# Antibody side chains at the surface of a CRM domain protein

The target was a CRM domain-containing protein from Lachnospiraceae: MKSYIADSKMRARIRSAAQSIDPVLSIGKNALTPEFTHSVEEYMEKHEIMKINVLKNCDEDLRELGNTIAERSNTELVQIIGRKIVLYKPAKEEKNRAF

The starting binder was an antibody Fv: VH: QVQLVQSGAEVKKPGSSVKVSCKASGYTDDALPANWVRQAPGQGLEYLGIIFLILNRLNYNEKFKGRVTITADKSTSTAYMELSSLRSEDTAVYYCARPPPNYDEDGGIFAVWGQGTMVTVSS VL: DVVMTQSPLSLPVTLGQPASISCRSSQSLSKEYVTAVLYWFQQRPGQSPRRLIYMVSERDSGVPDRFSGSGSGTDFTLKISRVEAEDVGVYYCMQARHSPPTFGQGTKLEIK

Computed backbone of the complex, before any changes:
Amino acid sequence: MKSYIADSKMRARIRSAAQSIDPVLSIGKNALTPEFTHSVEEYMEKHEIMKINVLKNCDEDLRELGNTIAERSNTELVQIIGRKIVLYKPAKEEKNRAF
Amino acid sequence: QVQLVQSGAEVKKPGSSVKVSCKASGYTDDALPANWVRQAPGQGLEYLGIIFLILNRLNYNEKFKGRVTITADKSTSTAYMELSSLRSEDTAVYYCARPPPNYDEDGGIFAVWGQGTMVTVSS
Amino acid sequence: DVVMTQSPLSLPVTLGQPASISCRSSQSLSKEYVTAVLYWFQQRPGQSPRRLIYMVSERDSGVPDRFSGSGSGTDFTLKISRVEAEDVGVYYCMQARHSPPTFGQGTKLEIK
Repeated sequence: MKSYIADSKMRARIRSAAQSIDPVLSIGKNALTPEFTHSVEEYMEKHEIMKINVLKNCDEDLRELGNTIAERSNTELVQIIGRKIVLYKPAKEEKNRAF
Repeated sequence: QVQLVQSGAEVKKPGSSVKVSCKASGYTDDALPANWVRQAPGQGLEYLGIIFLILNRLNYNEKFKGRVTITADKSTSTAYMELSSLRSEDTAVYYCARPPPNYDEDGGIFAVWGQGTMVTVSS
Repeated sequence: DVVMTQSPLSLPVTLGQPASISCRSSQSLSKEYVTAVLYWFQQRPGQSPRRLIYMVSERDSGVPDRFSGSGSGTDFTLKISRVEAEDVGVYYCMQARHSPPTFGQGTKLEIK
């Protein structure tokens, strides 16, 4: 699947915007479930960026976890910051896209 | 190194408007959002609103909707908050706050605060 | 709006002793998968607020480790393991899970 992010300038804009938001979901040990994926999909229907907090009891490789979440939710992994995962998905209607 | 510098104290009459500025320095991005809060003398903190410049979004506390206008000037890294139809109960110190300056920091909001701007509304 | 209720409102503490400040929200700030977004701020006399804790328990850079935050759901706590003279001030909790963000009424910490 082709990247939603056109170039490095767009990626930098998304990273900058992500600094201003708090995580909305947390994922812990063994919590990558269909229900968690649905929560990601549901949030991303109304928002273009999302930050996920990875609890300390989750010992998964964060990049692997982030890539898996992105794949299952049809989003794109933008960044890993500490124990946070940043995802992007463009709004369906182009007029609503911030990026 | 990172600083938010606000405009100076103001004395205003009821019914007028005030516009407070908040200039950021030490940030690598020209358009980080600014939150605004206020604190009446001897009282607690109250949220006014935020501008998300890159997201092109504004959120106001409904209590102030219609009286608060939040804007920004990317070229000067300055955010503004204007409060109209001032009343004596709007007398307060007004603060701006921004997230941490570094893309590599996971810091949420309200990390860096301005020094405050006293606005006194009296006849 | 979510009401944040702090207890106590006034907290005289002997130097070197522990202190504990409670913050309760009128709505849950967390559930399964839903992140609690809860902050603690310190405001020393005559100064701007300073963020101490974000995300319930994460200390900001430069905040001494004698400060700790905990809690979930509707009940949150800021603890100071050993109060120092410089800790005098007013402490506020703030939730940002629900719009608009709302603050507790503040807890004034004094050395008795």

The site ran from a target helix bearing Ser16, Ala17 and Ser20, through a loop from Ile21 to Val24, into a strand at Leu25 and Ser26. It also took in target residues further along the chain, including Phe36, Ile49 and Phe99.

HC and LC mark the antibody's heavy and light chains, and numbering is sequential along each chain shown. All structures were modelled, and every binding outcome is a prediction drawn from those models rather than a measurement. Each mutant was made from the best design so far, called the reference, and compared with it.

## The antibody's binding loops

The starting Fv, which could not be placed reliably on the target, was the first reference. HC L32W/Y103Q/D106Q reduced predicted binding. It enlarged a hydrophobic side chain in CDR-H1 and exchanged an aromatic ring and a negative charge in CDR-H3 for neutral amides. The mutant's position was also uncertain, so contacts could not explain the loss.

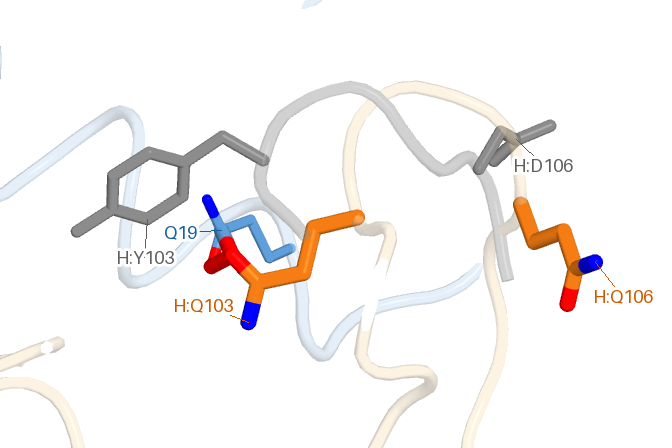
HC Y103Q/D106Q near target Gln19, with the old binder laid onto the new pose, old side chains in gray, new ones in orange and the target in blue. Dashes in these pictures mark polar contacts in a single prediction; the text follows the consensus of the predictions, so the two can differ.

Predicted binding was also reduced by LC Y39A, which cut a CDR-L1 tyrosine back to a methyl group. The ring or its hydroxyl presumably contributed something, but neither model was dependable enough to show what.

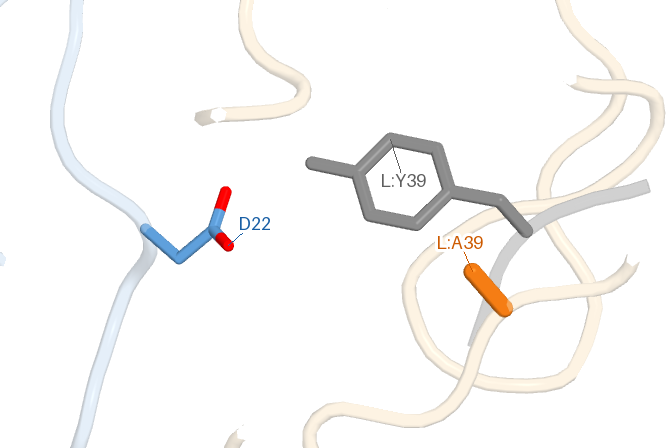
LC Y39A beside target Asp22.

With HC F52T/E105A, predicted binding was again reduced. CDR-H2 lost an aromatic ring and CDR-H3 a carboxylate. The binding mode remained unresolved, and the two effects could not be separated.

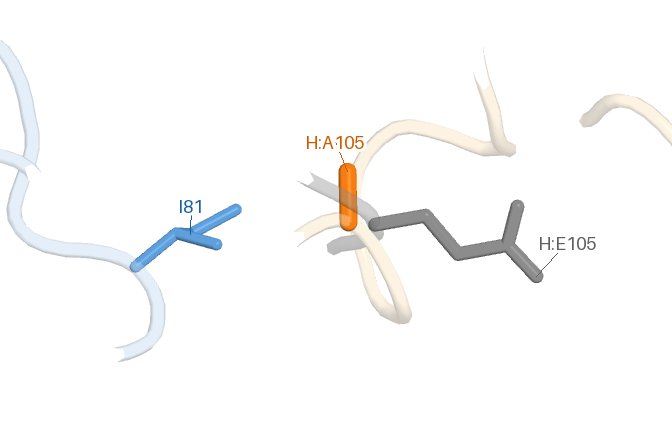
HC E105A near target Ile81.

## Around target Ser20 and Asp22

HC G108A with LC V37L greatly improved predicted binding and became the reference. The complex now had a well-defined arrangement. In CDR-H3, HC Ala108 lay against target Ser20 and Ile21, and its backbone formed a hydrogen bond with target Asp22. LC Leu37, in CDR-L1, only grazed target Asp22 and Pro23. Alanine adds a methyl group and restricts the backbone more than glycine does, which may have steadied the loop, although neither replacement was tested alone.

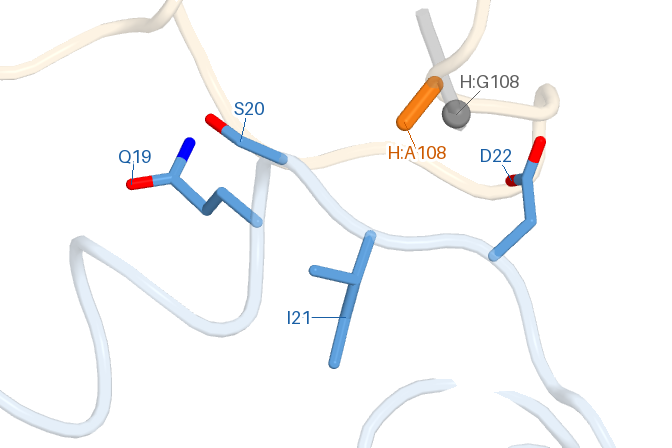
HC G108A with target Gln19, Ser20, Ile21 and Asp22.

At the same position, HC A108R sharply reduced predicted binding. Where alanine had fitted against target Ser20 and Ile21, arginine left the complex without a reliable arrangement. Its long side chain probably could not be accommodated, despite the opposite charge of target Asp22 nearby.

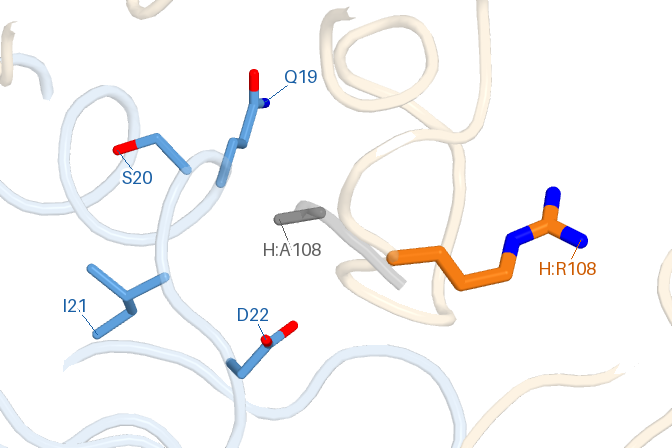
HC A108R with target residues Gln19 through Asp22.

Combining HC G107R with LC Y39T reduced predicted binding. HC Arg107, like the glycine before it, made only marginal contact with target Asp22, while the shorter LC Thr39 lost the tyrosine's hydrogen bond to that residue. LC Thr35 and Leu37 gained contacts with target Pro23 and Asp22, respectively. However, HC Ala108 lost its packing against target Ser20 and Ile21, as did HC Tyr103 against target Ile81. Either replacement could have caused this unfavorable exchange.

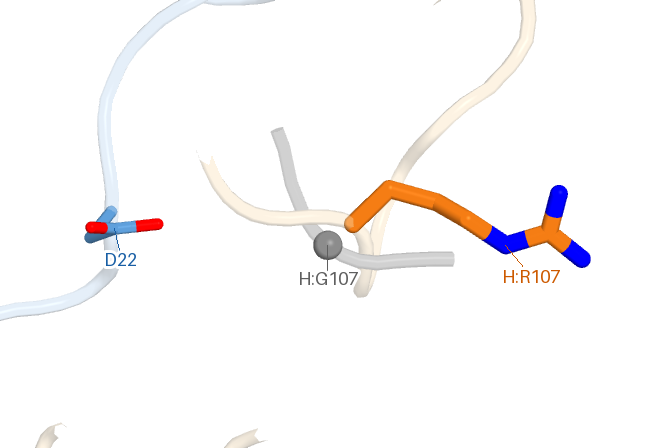
HC G107R beside target Asp22.

Predicted binding improved with HC A31N/P33N/I109A, and all three replacements passed into the reference. In CDR-H1, HC Ala31 had made no lasting contact, whereas asparagine formed hydrogen bonds with target Ser20 and the backbone of target Ser16. HC Asn33 also bonded to target Ser20, where proline had simply rested against it. HC Ala109 kept the backbone hydrogen bond to target Asp22 but gave up isoleucine's packing there.

Elsewhere, HC Phe52 gained contact with target Ile21, and LC Thr35 traded packing against target Leu25 for Pro23. Amides can both donate and accept hydrogen bonds, so they plausibly suited the serine-bearing helix, but a net gain did not mean that every replacement had helped.

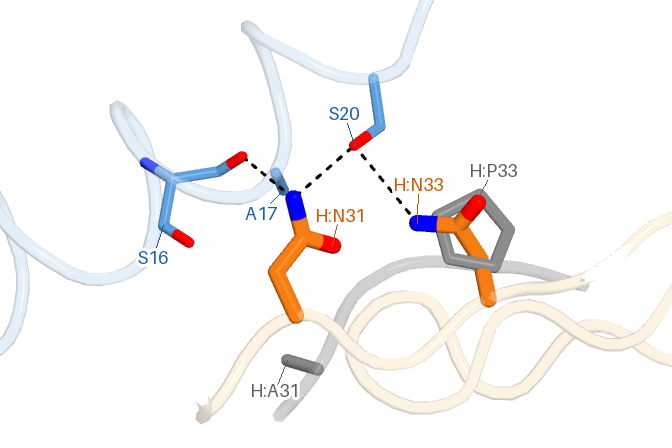
HC A31N/P33N with target Ser16, Ala17 and Ser20.

## The light chain contacts and neighboring CDR-H3

LC E58D left predicted binding essentially unchanged and was not retained. The CDR-L2 glutamate had only brushed target Lys56, and the shorter aspartate made no persistent contact. Little seemed to depend on side-chain reach at this edge.

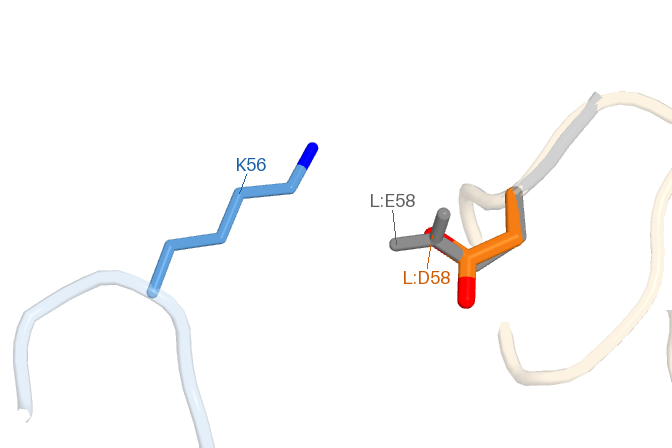
LC E58D near target Lys56.

A large reduction in predicted binding followed LC T35P. This CDR-L1 threonine had paired its backbone with that of target Val24, and had formed hydrogen bonds with the backbone of target Leu25 and Ser26 and with the Ser26 side chain. Proline lay against target Pro23, Val24 and Leu25 but made none of those bonds, and HC Asn33 also lost its bond to target Ser20. Proline has neither a backbone NH nor a hydroxyl, which probably made it a poor partner for this exposed stretch of backbone.

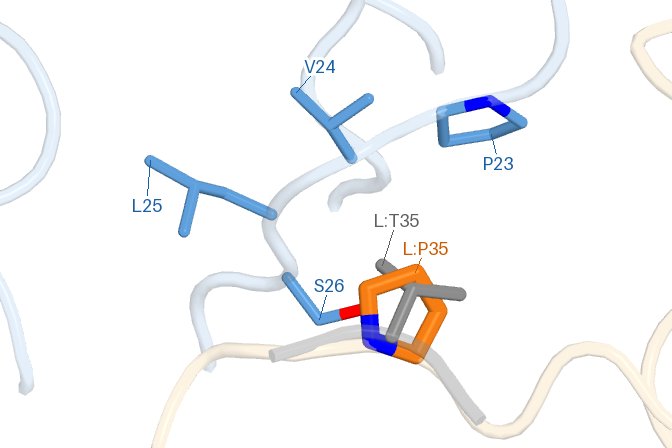
LC T35P with target Pro23, Val24, Leu25 and Ser26.

The mutant carrying HC A108T and LC Y39F showed reduced predicted binding. HC Thr108 kept alanine's contacts and added hydrogen bonds to target Ile21 and Asp22. LC Phe39, lacking the tyrosine hydroxyl, lost its bond to target Asp22. That loss may have outweighed the additions, though a cost from the branched threonine could not be excluded.

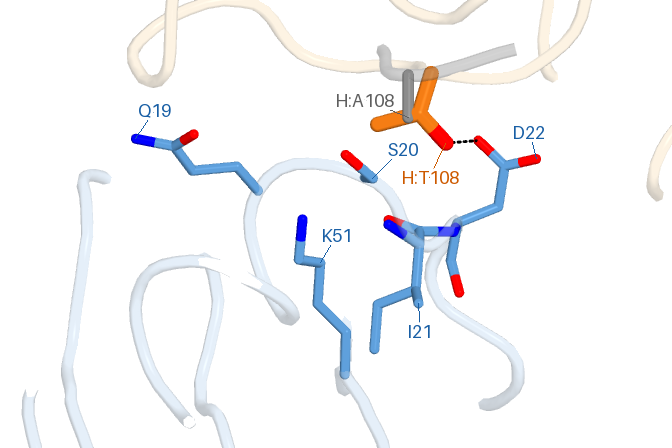
HC A108T with target Gln19 through Asp22 and Lys51.

Predicted binding was about unchanged for HC P101N/A109L with LC T35Q, so the reference stood. HC Asn101 remained, like proline, at the fringe of target Gln19, and HC Leu109 made only the backbone bond that alanine had made to target Asp22. LC Gln35 lost threonine's hydrogen bonds to target Leu25 and Ser26, but gained one to target Asn53 and preserved the backbone pairing with target Val24. The contrast with proline suggested that this pairing mattered and that the side chain had some latitude.

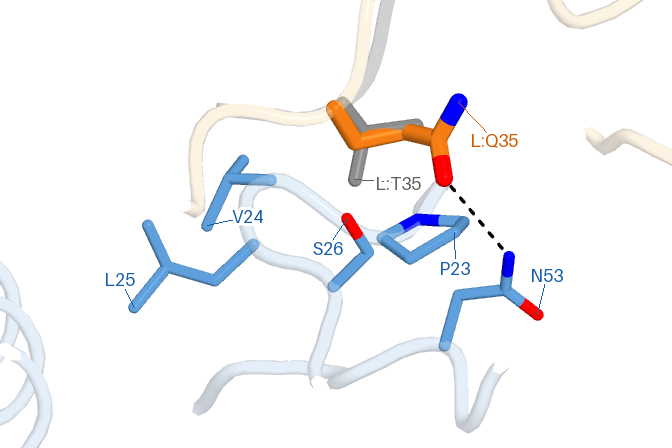
LC T35Q with target Pro23 through Ser26 and Asn53.

HC P99F together with LC Y33Q strongly reduced predicted binding. LC Tyr33 had rested against target Glu35 and Phe36 and formed a hydrogen bond with target Thr33. Glutamine kept the backbone pairing with target Ser26 and the Phe36 contact, and bonded to the backbone of target Ala31, but lost the Thr33 and Glu35 interactions. HC Phe99 still met target Ser20, as proline had, while HC Asn33 lost its bond to that serine. Removal of one ring, crowding by the other, or both could have been responsible.

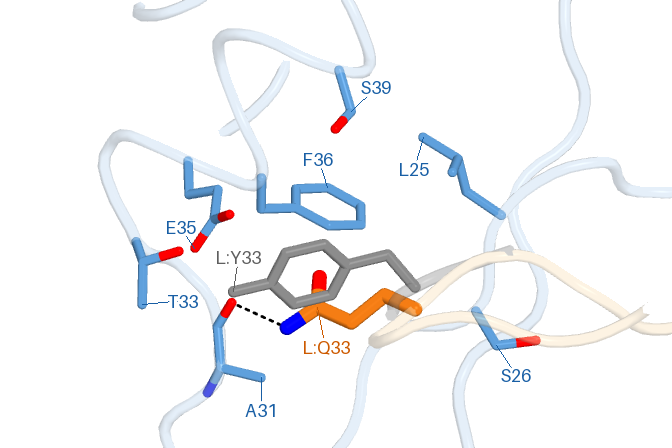
LC Y33Q among target Ser26, Ala31, Thr33, Glu35 and Phe36.

After HC Y103H, predicted binding was effectively unchanged, and tyrosine stayed in the reference. Both rings made only glancing contact with target Gln19, consistent with some tolerance at this CDR-H3 position.

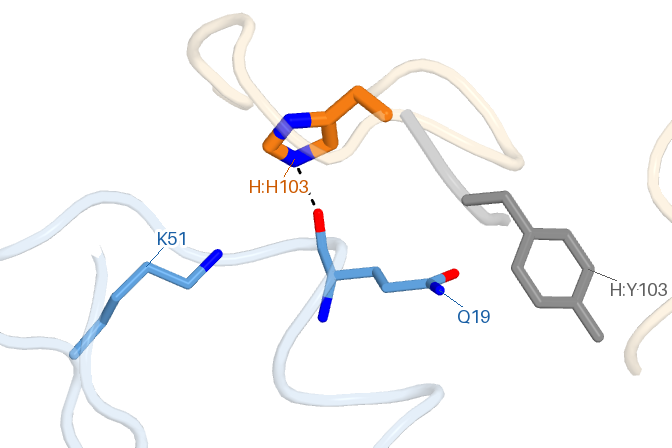
HC Y103H near target Gln19 and Lys51, with the old binder laid onto the new pose.

## The heavy chain face, from CDR-H2 to CDR-H3

Predicted binding was greatly reduced by HC N33R/I54E with LC T35S. HC Ile54 had packed against target Arg13, Ala17 and Phe99, whereas glutamate only skimmed target Ala17, Ala98 and Phe99. A carboxylate was probably ill suited to this largely nonpolar patch, although HC Asn56 gained contact with target Ala98. HC Arg33 lay against target Ser20 and bonded to its backbone instead of its side chain. LC Ser35 kept its bonds to target Val24 and the Ser26 side chain, but lost the target's Pro23 contact and the bonds to its Leu25 and Ser26 backbone. No single replacement could be assigned the loss.

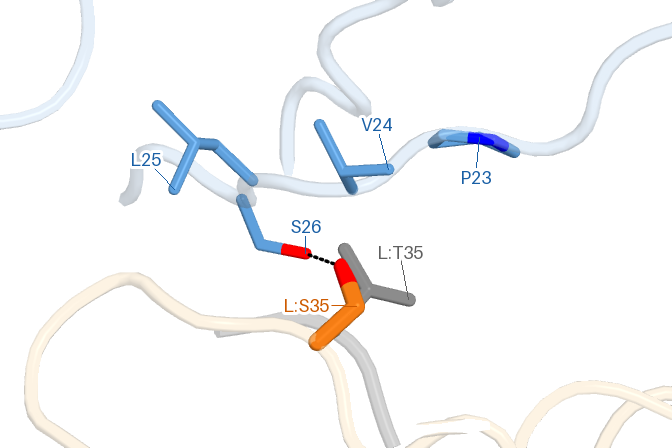
LC T35S with target residues Pro23 through Ser26.

HC L55W/P99S/N102S likewise brought a large reduction in predicted binding, and the antibody shifted on the target. HC Leu55 had nestled against target Ile49 and Phe99, but the bulkier tryptophan engaged target Asn96 instead. HC Ser99 lost proline's contact with target Ser20, and HC Ser102 bonded to target His47, where asparagine had merely brushed target Gln19. HC Asn31 gained packing against target Ala17, but HC Phe52 and Ile54 lost theirs against target Ile21 and Ala17, respectively. The new polar contacts apparently did not compensate for the disturbed hydrophobic fit.

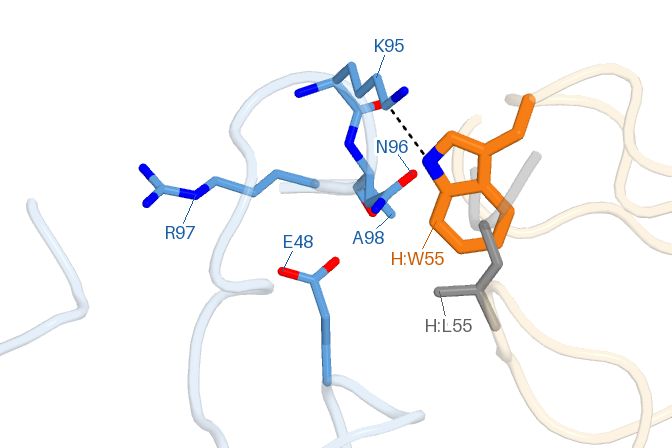
HC L55W with target Glu48 and Lys95 through Ala98, with the old binder laid onto the new pose.

HC A109I improved predicted binding and became the reference. Isoleucine kept the backbone hydrogen bond to target Asp22 and restored the packing against it, which neither alanine nor leucine had supplied. Its branch close to the backbone may have put nonpolar surface in a suitable place. This single replacement also implied that the earlier HC A31N/P33N/I109A mutant had gained through one or both asparagines, in spite of the alanine.

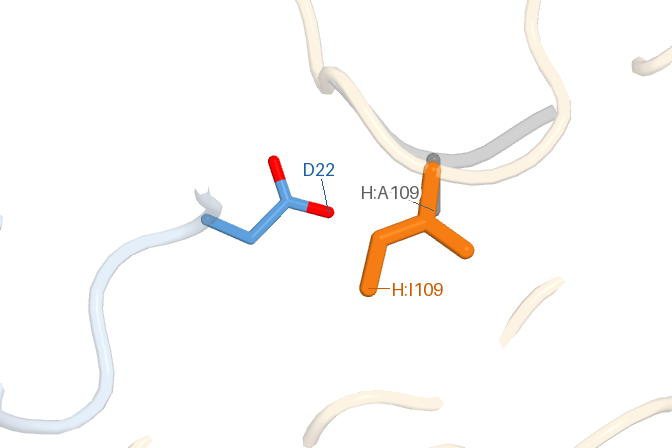
HC A109I beside target Asp22.

## The whole interface

The best design carried HC A31N/P33N/G108A and LC V37L. Its predicted binding was greatly improved over the start, and its interface was modelled with confidence.

Its sequence was: VH: QVQLVQSGAEVKKPGSSVKVSCKASGYTDDNLNANWVRQAPGQGLEYLGIIFLILNRLNYNEKFKGRVTITADKSTSTAYMELSSLRSEDTAVYYCARPPPNYDEDGAIFAVWGQGTMVTVSS VL: DVVMTQSPLSLPVTLGQPASISCRSSQSLSKEYVTALLYWFQQRPGQSPRRLIYMVSERDSGVPDRFSGSGSGTDFTLKISRVEAEDVGVYYCMQARHSPPTFGQGTKLEIK

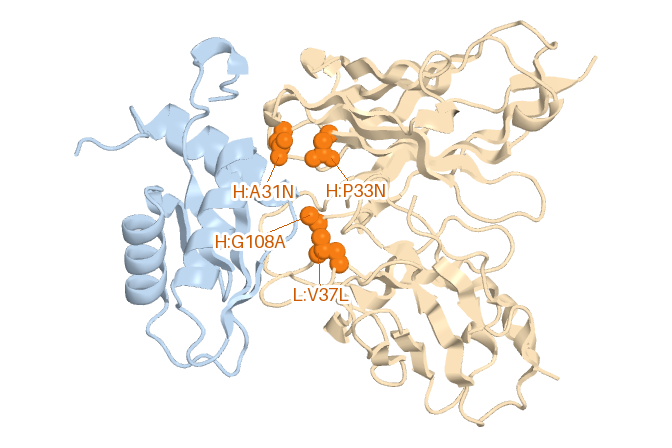
The whole final complex, with the target in pale blue, the binder in pale orange and side chains that differ from the start as orange spheres.

Around target Ser20, Ile21 and Asp22, the predictions favored a close fit: a small alanine at HC 108, isoleucine at HC 109, and backbone hydrogen bonds from both to the aspartate. They also favored tyrosine at LC 39, which bonded to the same aspartate, and every mutant lacking it fared worse. Along the target helix, they favored proline at HC 99 and the asparagine pair at HC 31 and 33, although only HC Asn31 kept its hydrogen bonds in the final model, where HC Asp29 also bonded to target Ser16.

On the flanks, the favored design set hydrophobic HC Phe52, Ile54 and Leu55 against target Ala17, Ile21, Ile49 and Phe99, and paired the backbones of LC Tyr33 and Thr35 with target Ser26 and Val24. Conservative replacements were tolerated at HC 103 and LC 58. The predictions argued most directly against arginine at HC 108, proline at LC 35 and alanine at LC 39. Less certainly, because the replacements came in groups, they disfavored charge or extra bulk in the CDR-H2 patch and loss of the ring at LC 33.